# Mutating a nanobody against an EAL domain-containing protein

The target is an EAL domain-containing protein from Planctomycetota, or possibly one domain of it.

Target sequence: MDTKVVLDELMELLEKNGVKIRKDSLGGGGSGLCKLKEGYFFFWDIDSNSYENALNCARAVKEIVDIETIYLRPEVREFIENH

Starting nanobody, numbered sequentially along the chain: QLQLQESGPGLVKPSETLSLTCTVSGGSSSISSLIWGWIRQPPGKGLEWIGHILGREITDYNPSLENRVTISVDTSKNQFSLKLSSVTAADTAVYYCARYLPGPGGGVRVGYRGQGTLVTVSS

The two are predicted to dock like this:
Amino acid sequence: MDTKVVLDELMELLEKNGVKIRKDSLGGGGSGLCKLKEGYFFFWDIDSNSYENALNCARAVKEIVDIETIYLRPEVREFIENH
Amino acid sequence: QLQLQESGPGLVKPSETLSLTCTVSGGSSSISSLIWGWIRQPPGKGLEWIGHILGREITDYNPSLENRVTISVDTSKNQFSLKLSSVTAADTAVYYCARYLPGPGGGVRVGYRGQGTLVTVSS
């Protein structure tokens, strides 16, 4: 499993669904989804590894996107469903 | 290491405006891309969320305070501030500045907090 590729696809999916991506140094363990006054933001923590960011991104996708209604590459769908 | 330092007057007269500044240092992050905010603890009571800001324009305030509170960011000084107008003795508290991180269910949580500064509202 190429976690960086999975992460890139998950972030693209979030953006297509109106989520704004913010990349920054958050000290490790700081990635995740936030609902703020102007909408949803996903924070990508550059101090975390690709797996940690992909895990939190997959959790965000489950909150935002009805994955049953779209095509996803099998590797990406499995990552979302197993986390 | 990220450091947050509160500064401002420790004594404020009733009906005036409480004004505090938080200076952010030791991190590599742009202040405008992160969530910053203020919390207070009145004597003998629990912590009370005041509000937070993302960038310079996206703000969220505690509804009980929103008519009196302004949080703003000065990116050139790496600072953010709290103004609370029309203070009374009930606003006496230890005030903390904080950096927030994503929390459960799309919420936020306190990631880092300053040491706090006591502000007393008294004649």

All structures and changes in binding here are computed predictions, unconfirmed by measurement.

## Trial 1

The binder bearing P102→V/G107→Y is predicted to engage the target far less tightly than its parent, the starting design. In the parent's CDR3, P102 rests against target G30, S31, G32, C34 and F43, while G107 grazes target L33 and C34. The mutant cannot be placed reliably and is dropped. This glycine-rich surface may suit proline's compact ring, or tyrosine may crowd the loop.

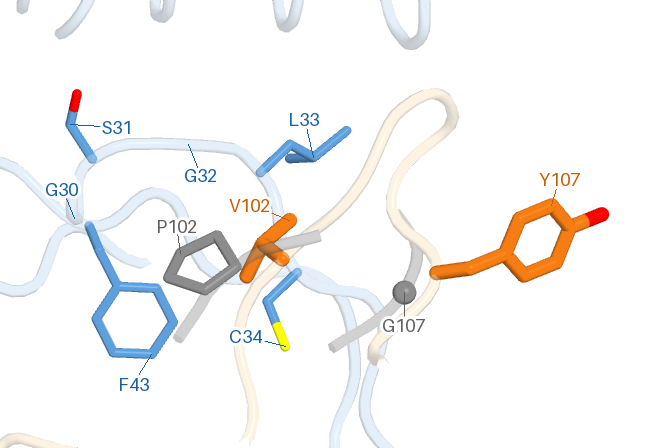
P102→V/G107→Y beside target G30 to C34 and F43, with old side chains gray, new ones orange and target residues blue. The close-ups each come from a single predicted structure, whose polar contacts are dashed; the text goes by what most predictions agree on, which may be fewer bonds.

## Trial 2

Modeling suggests that I35→S/I58→S greatly loosens binding, so the parent stays. Its I35 in CDR1 lies against target L36 and F43, and its I58 in CDR2 against target E38 and F41. No dependable complex emerges with the serines, which are probably too small and polar to cover this largely hydrophobic patch.

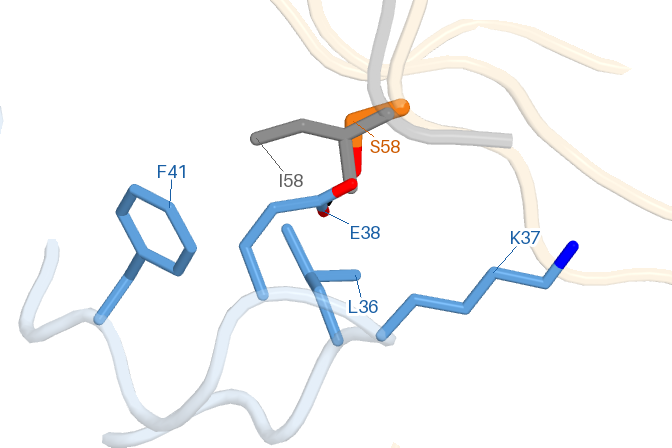
I58→S near target L36, K37, E38 and F41.

## Trial 3

The binder with R56→P/G111→A roughly matches the parent in predicted binding. Neither position 56 in CDR2 nor 111 in CDR3 makes lasting contact with the target before or after, which may explain the tolerance. The mutations are not carried forward.

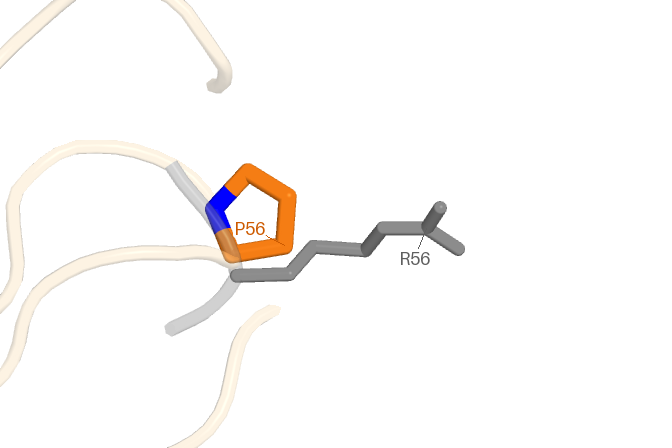
R56→P, with no target residue near enough to draw.

## Trial 4

P102→L/G103→F: a much worse predicted binder, and not kept. The mutations remove the proline ring from the target's G30 to C34 stretch and put an aromatic group where binder G103 only brushed target L33. The binding mode becomes uncertain. Added bulk or an altered CDR3 backbone could be responsible.

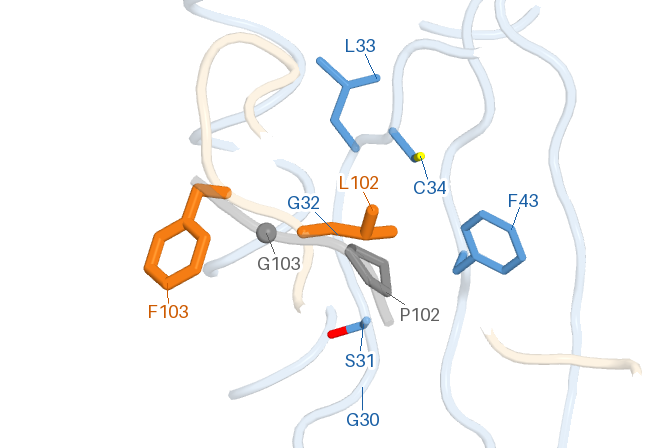
P102→L/G103→F beside target G30 to C34 and F43.

## Trial 5

The binder bearing R99→K/G105→L is expected to hold the target less tightly than the parent, which stays. In CDR3, R99 leans on target L26 and hydrogen-bonds to its backbone. K99 bonds to the backbone of target S25 instead, while binder S29 loses its own bond there and binder L101 moves onto L26. L105, like the glycine, only skims target E63. The shorter lysine may anchor the target loop less well, though its effect is not isolated.

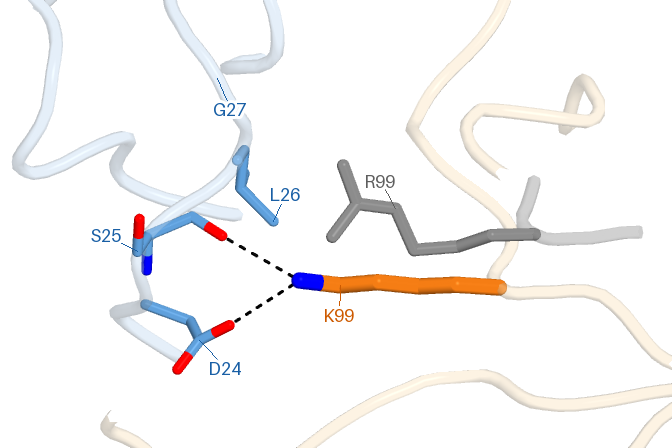
R99→K beside target D24, S25, L26 and G27.

## Trial 6

The modeled complex suggests that S29→N/S30→Y loosens binding relative to the parent. In CDR1, S29 hydrogen-bonds to target D24 and the backbone of target S25, whereas N29 holds no stable contact. Y30 stays as peripheral to D24 as the serine was. The lost bonds are the likely cost, and the pair is dropped.

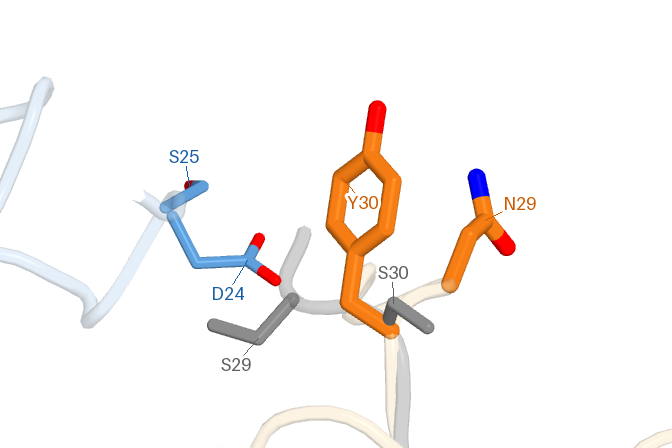
S29→N/S30→Y near target D24 and S25, with the parent overlaid on the new pose.

## Trial 7

The binder with S33→A/P102→L is predicted to fall far short of the parent and is set aside. Alanine lacks the hydroxyl with which CDR1's S33 bonds to target D24, and leucine again replaces the proline that faces the target's glycines. The mutant has no trustworthy placement, and either change could contribute.

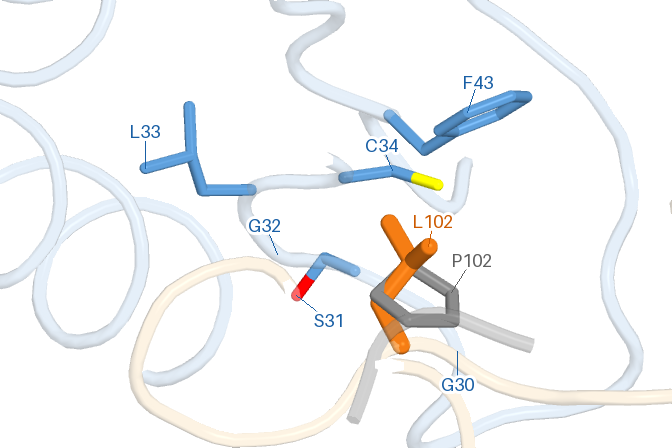
P102→L beside target G30 to C34 and F43.

## Trial 8

S32→T/V108→P: a better predicted binder. In CDR3, V108 only grazed target C34 and L36, while P108 sits against both. T32 in CDR1 gains a faint contact with target R22. Elsewhere, binder L54 now meets target R22, and binder D60 meets target K37. Proline may hold CDR3 in a shape that fits the target strand, although threonine could share the credit. This design becomes the parent.

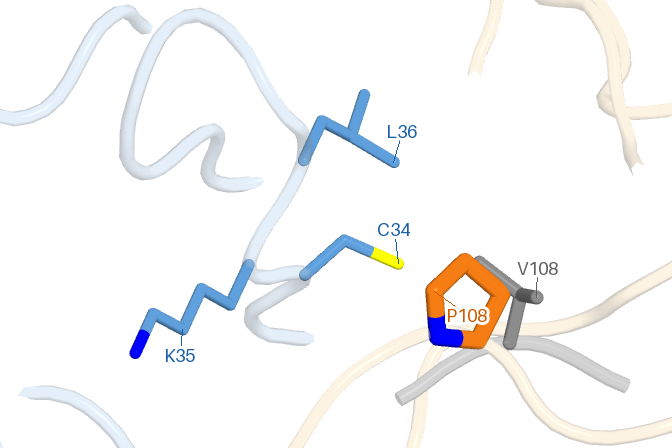
V108→P beside target C34, K35 and L36.

## Trial 9

The binder bearing I58→E/D60→Y is computed to engage the target far more weakly than the new parent. In that parent's CDR2, I58 contacts target E38 and F41, and D60 contacts target K37. The mutant finds no convincing position and is discarded. Glutamate plausibly repels E38 and suits F41 poorly, while tyrosine removes a negative charge beside K37.

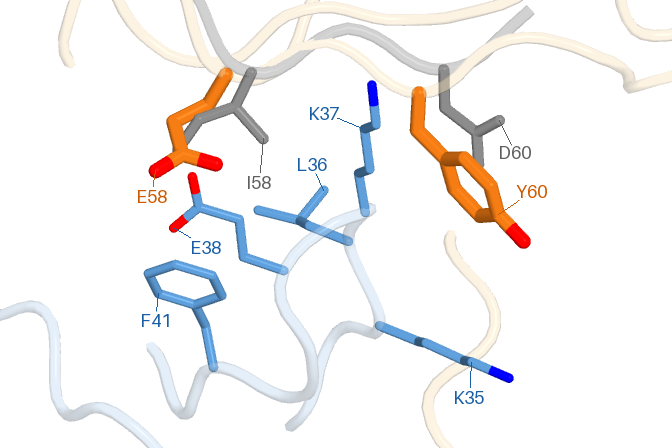
I58→E/D60→Y near target K35 to E38 and F41.

## Trial 10

Modeling suggests that L54→Q/P102→T sharply weakens binding, and the parent is retained. Its L54 in CDR2 nestles against target R22, L36 and F43, a mostly nonpolar setting that probably disfavors glutamine's amide. Threonine also removes the ring at binder position 102. Without a reliable mutant complex, the new contacts are unknown.

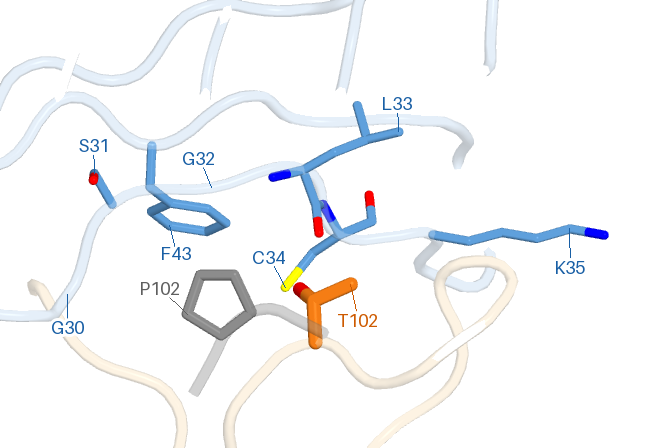
P102→T near target G30 to K35 and F43, with the mutant overlaid on the parent's pose.

## Trial 11

The binder with S33→A/L101→G underperforms the parent by a wide predicted margin and is not kept. A33 rests on target D24, as S33 does in this parent. In CDR3, G101 loses leucine's light contacts with target G29 and G30 but still brushes target C34. Binder P108 slips off C34, while binder I35 gains target L36. These modest shifts do not explain so large a drop; glycine may make CDR3 too flexible.

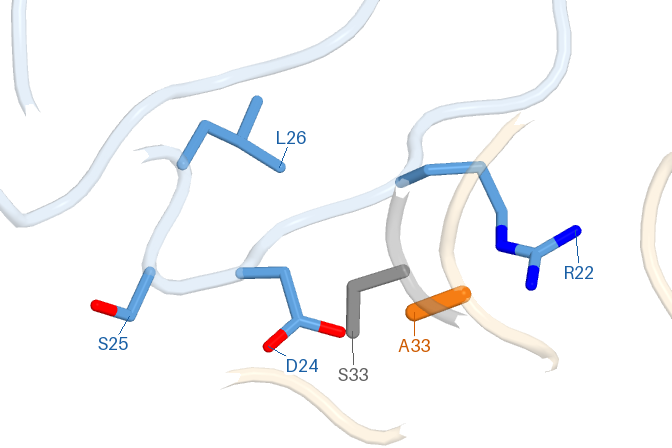
S33→A near target R22, D24, S25 and L26.

## Trial 12

L34→W/L101→H: a far worse binder by prediction, so the parent stays. Its L34 in CDR1 makes a hydrophobic contact with target L26, and its L101 lightly touches target G29, G30 and C34. The mutant's placement is unresolved. Tryptophan may be too large beside L26, and the more polar histidine may unsettle CDR3.

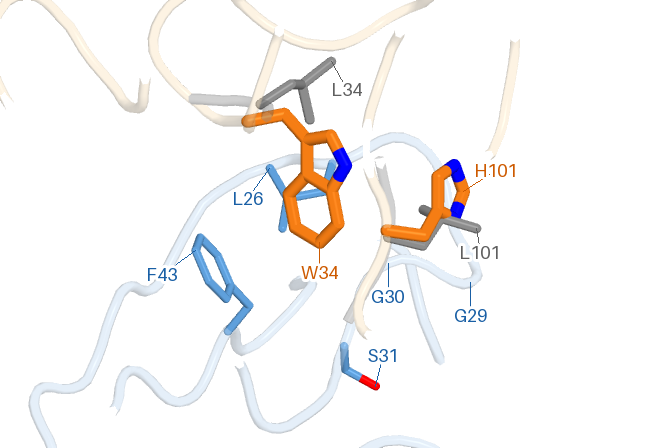
L34→W/L101→H near target L26, G29, G30, S31 and F43.

## Trial 13

The binder bearing E57→R/P102→T is predicted to grip the target much less tightly than the parent and is dropped. E57 in CDR2 lies only at the fringe of target E38, whereas P102 is closely fitted to the target. As with every earlier replacement of this proline, no credible complex results. That pattern implicates position 102, although it is never mutated alone.

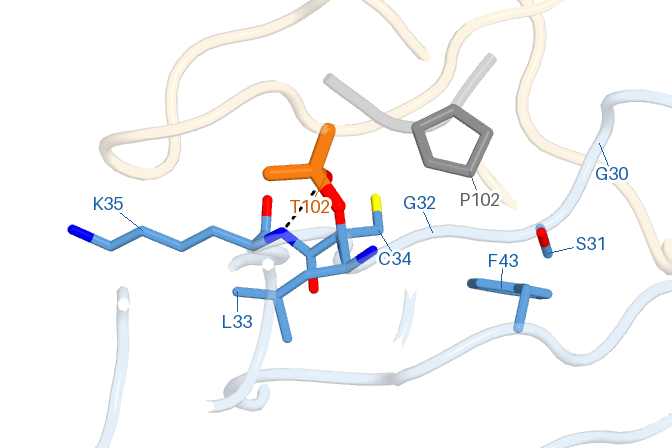
P102→T beside target G30 to K35 and F43.

## Trial 14

The modeled complex suggests that G105→K/P108→V loosens binding compared with the parent. Restoring valine exchanges proline's close fit on target C34 and L36 for a glancing contact with C34. K105 remains marginal to target E63 and forms no salt bridge despite the opposite charge. The result is consistent with a benefit from P108, and the parent is kept.

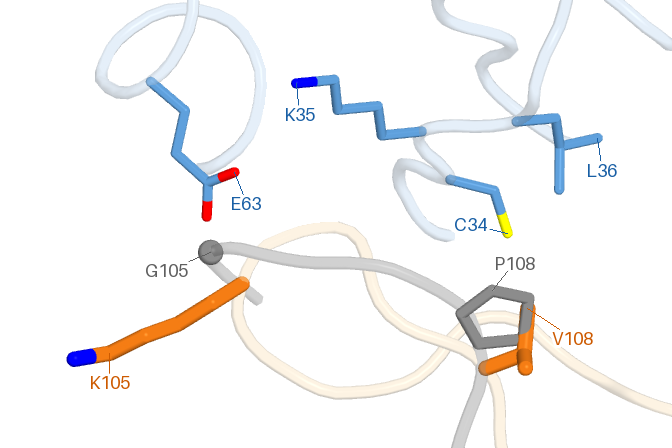
G105→K/P108→V near target C34, K35, L36 and E63.

## Trial 15

The binder with L54→F/E57→K is predicted to outbind the parent. F54 keeps leucine's contacts with target R22, L36 and F43 and adds target F41, so the aromatic ring probably fills this patch more completely. K57 has no persistent contact, but removing glutamate near target E38 may ease repulsion. Binder I35 gains target C34 and L36, and binder D60 also reaches L36, while binder P108 leaves it. Both mutations pass into the new parent.

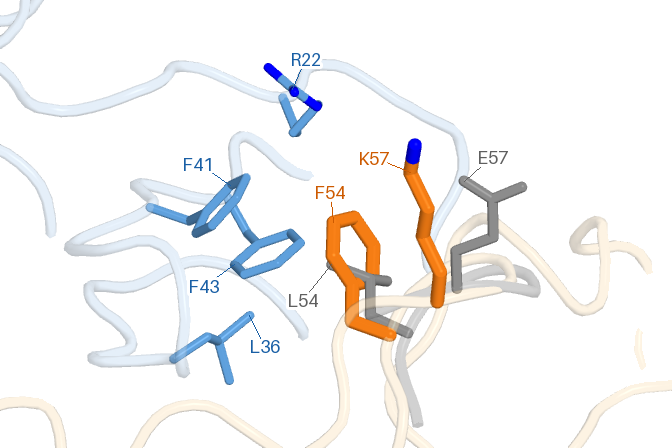
L54→F/E57→K with target R22, L36, F41 and F43.

## Trial 16

T59→D/D60→P: a much worse computed binder. The parent's D60 lies against target L36 and K37 and hydrogen-bonds to the K37 backbone. P60 does neither, and D59 takes over those contacts where threonine only grazed K37. Binder K57 gains a salt bridge to target E38, and binder S29 a hydrogen bond to target D24. However, binder I58 loses L36 and E38, and binder S33 loses its packing on D24. Proline may distort CDR2 at a cost the new polar contacts cannot repay. The parent stays.

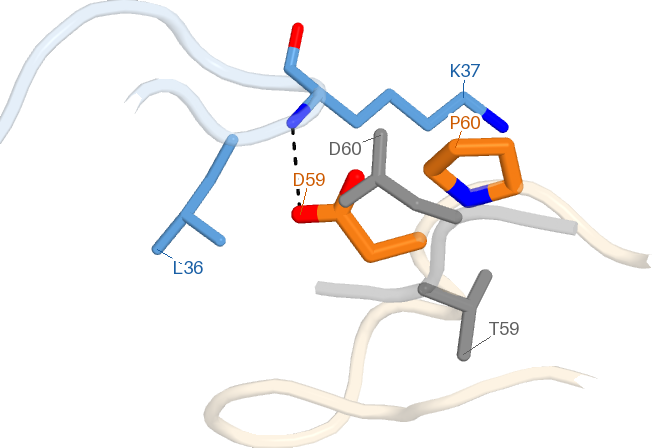
T59→D/D60→P beside target L36 and K37.

## The final design

The best design is that of trial 15, carrying S32→T/L54→F/E57→K/V108→P. It is predicted to bind far better than the start, and its interface is modeled with confidence.

Final sequence: QLQLQESGPGLVKPSETLSLTCTVSGGSSSITSLIWGWIRQPPGKGLEWIGHIFGRKITDYNPSLENRVTISVDTSKNQFSLKLSSVTAADTAVYYCARYLPGPGGGPRVGYRGQGTLVTVSS

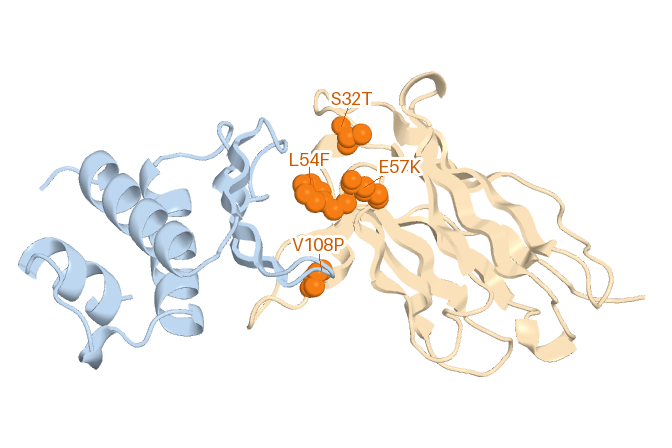
The whole final complex, with the target pale blue, the binder pale orange and side chains that differ from the start as orange spheres.

## What this target wants

The predictions favor hydrophobic cover over target L36, F41 and F43, supplied by binder I35, I58 and an aromatic ring at 54. Next to this patch, they favor keeping binder D60 against target K37.

In CDR3, they favor P102 on the target's glycine-rich stretch and P108 against target C34, with binder G106 bonding backbone to backbone with target K35. Target D24 to L26 appears best served by small hydroxyl groups at binder 29 and 33, leucine at 34 and arginine at 99.

Because the mutations come in pairs, these individual preferences are inferences. The predictions argue against replacing P102, putting polar or charged side chains on the hydrophobic patch, adding bulk at the contacting CDR3 glycines, giving up L101, or introducing proline at binder position 60.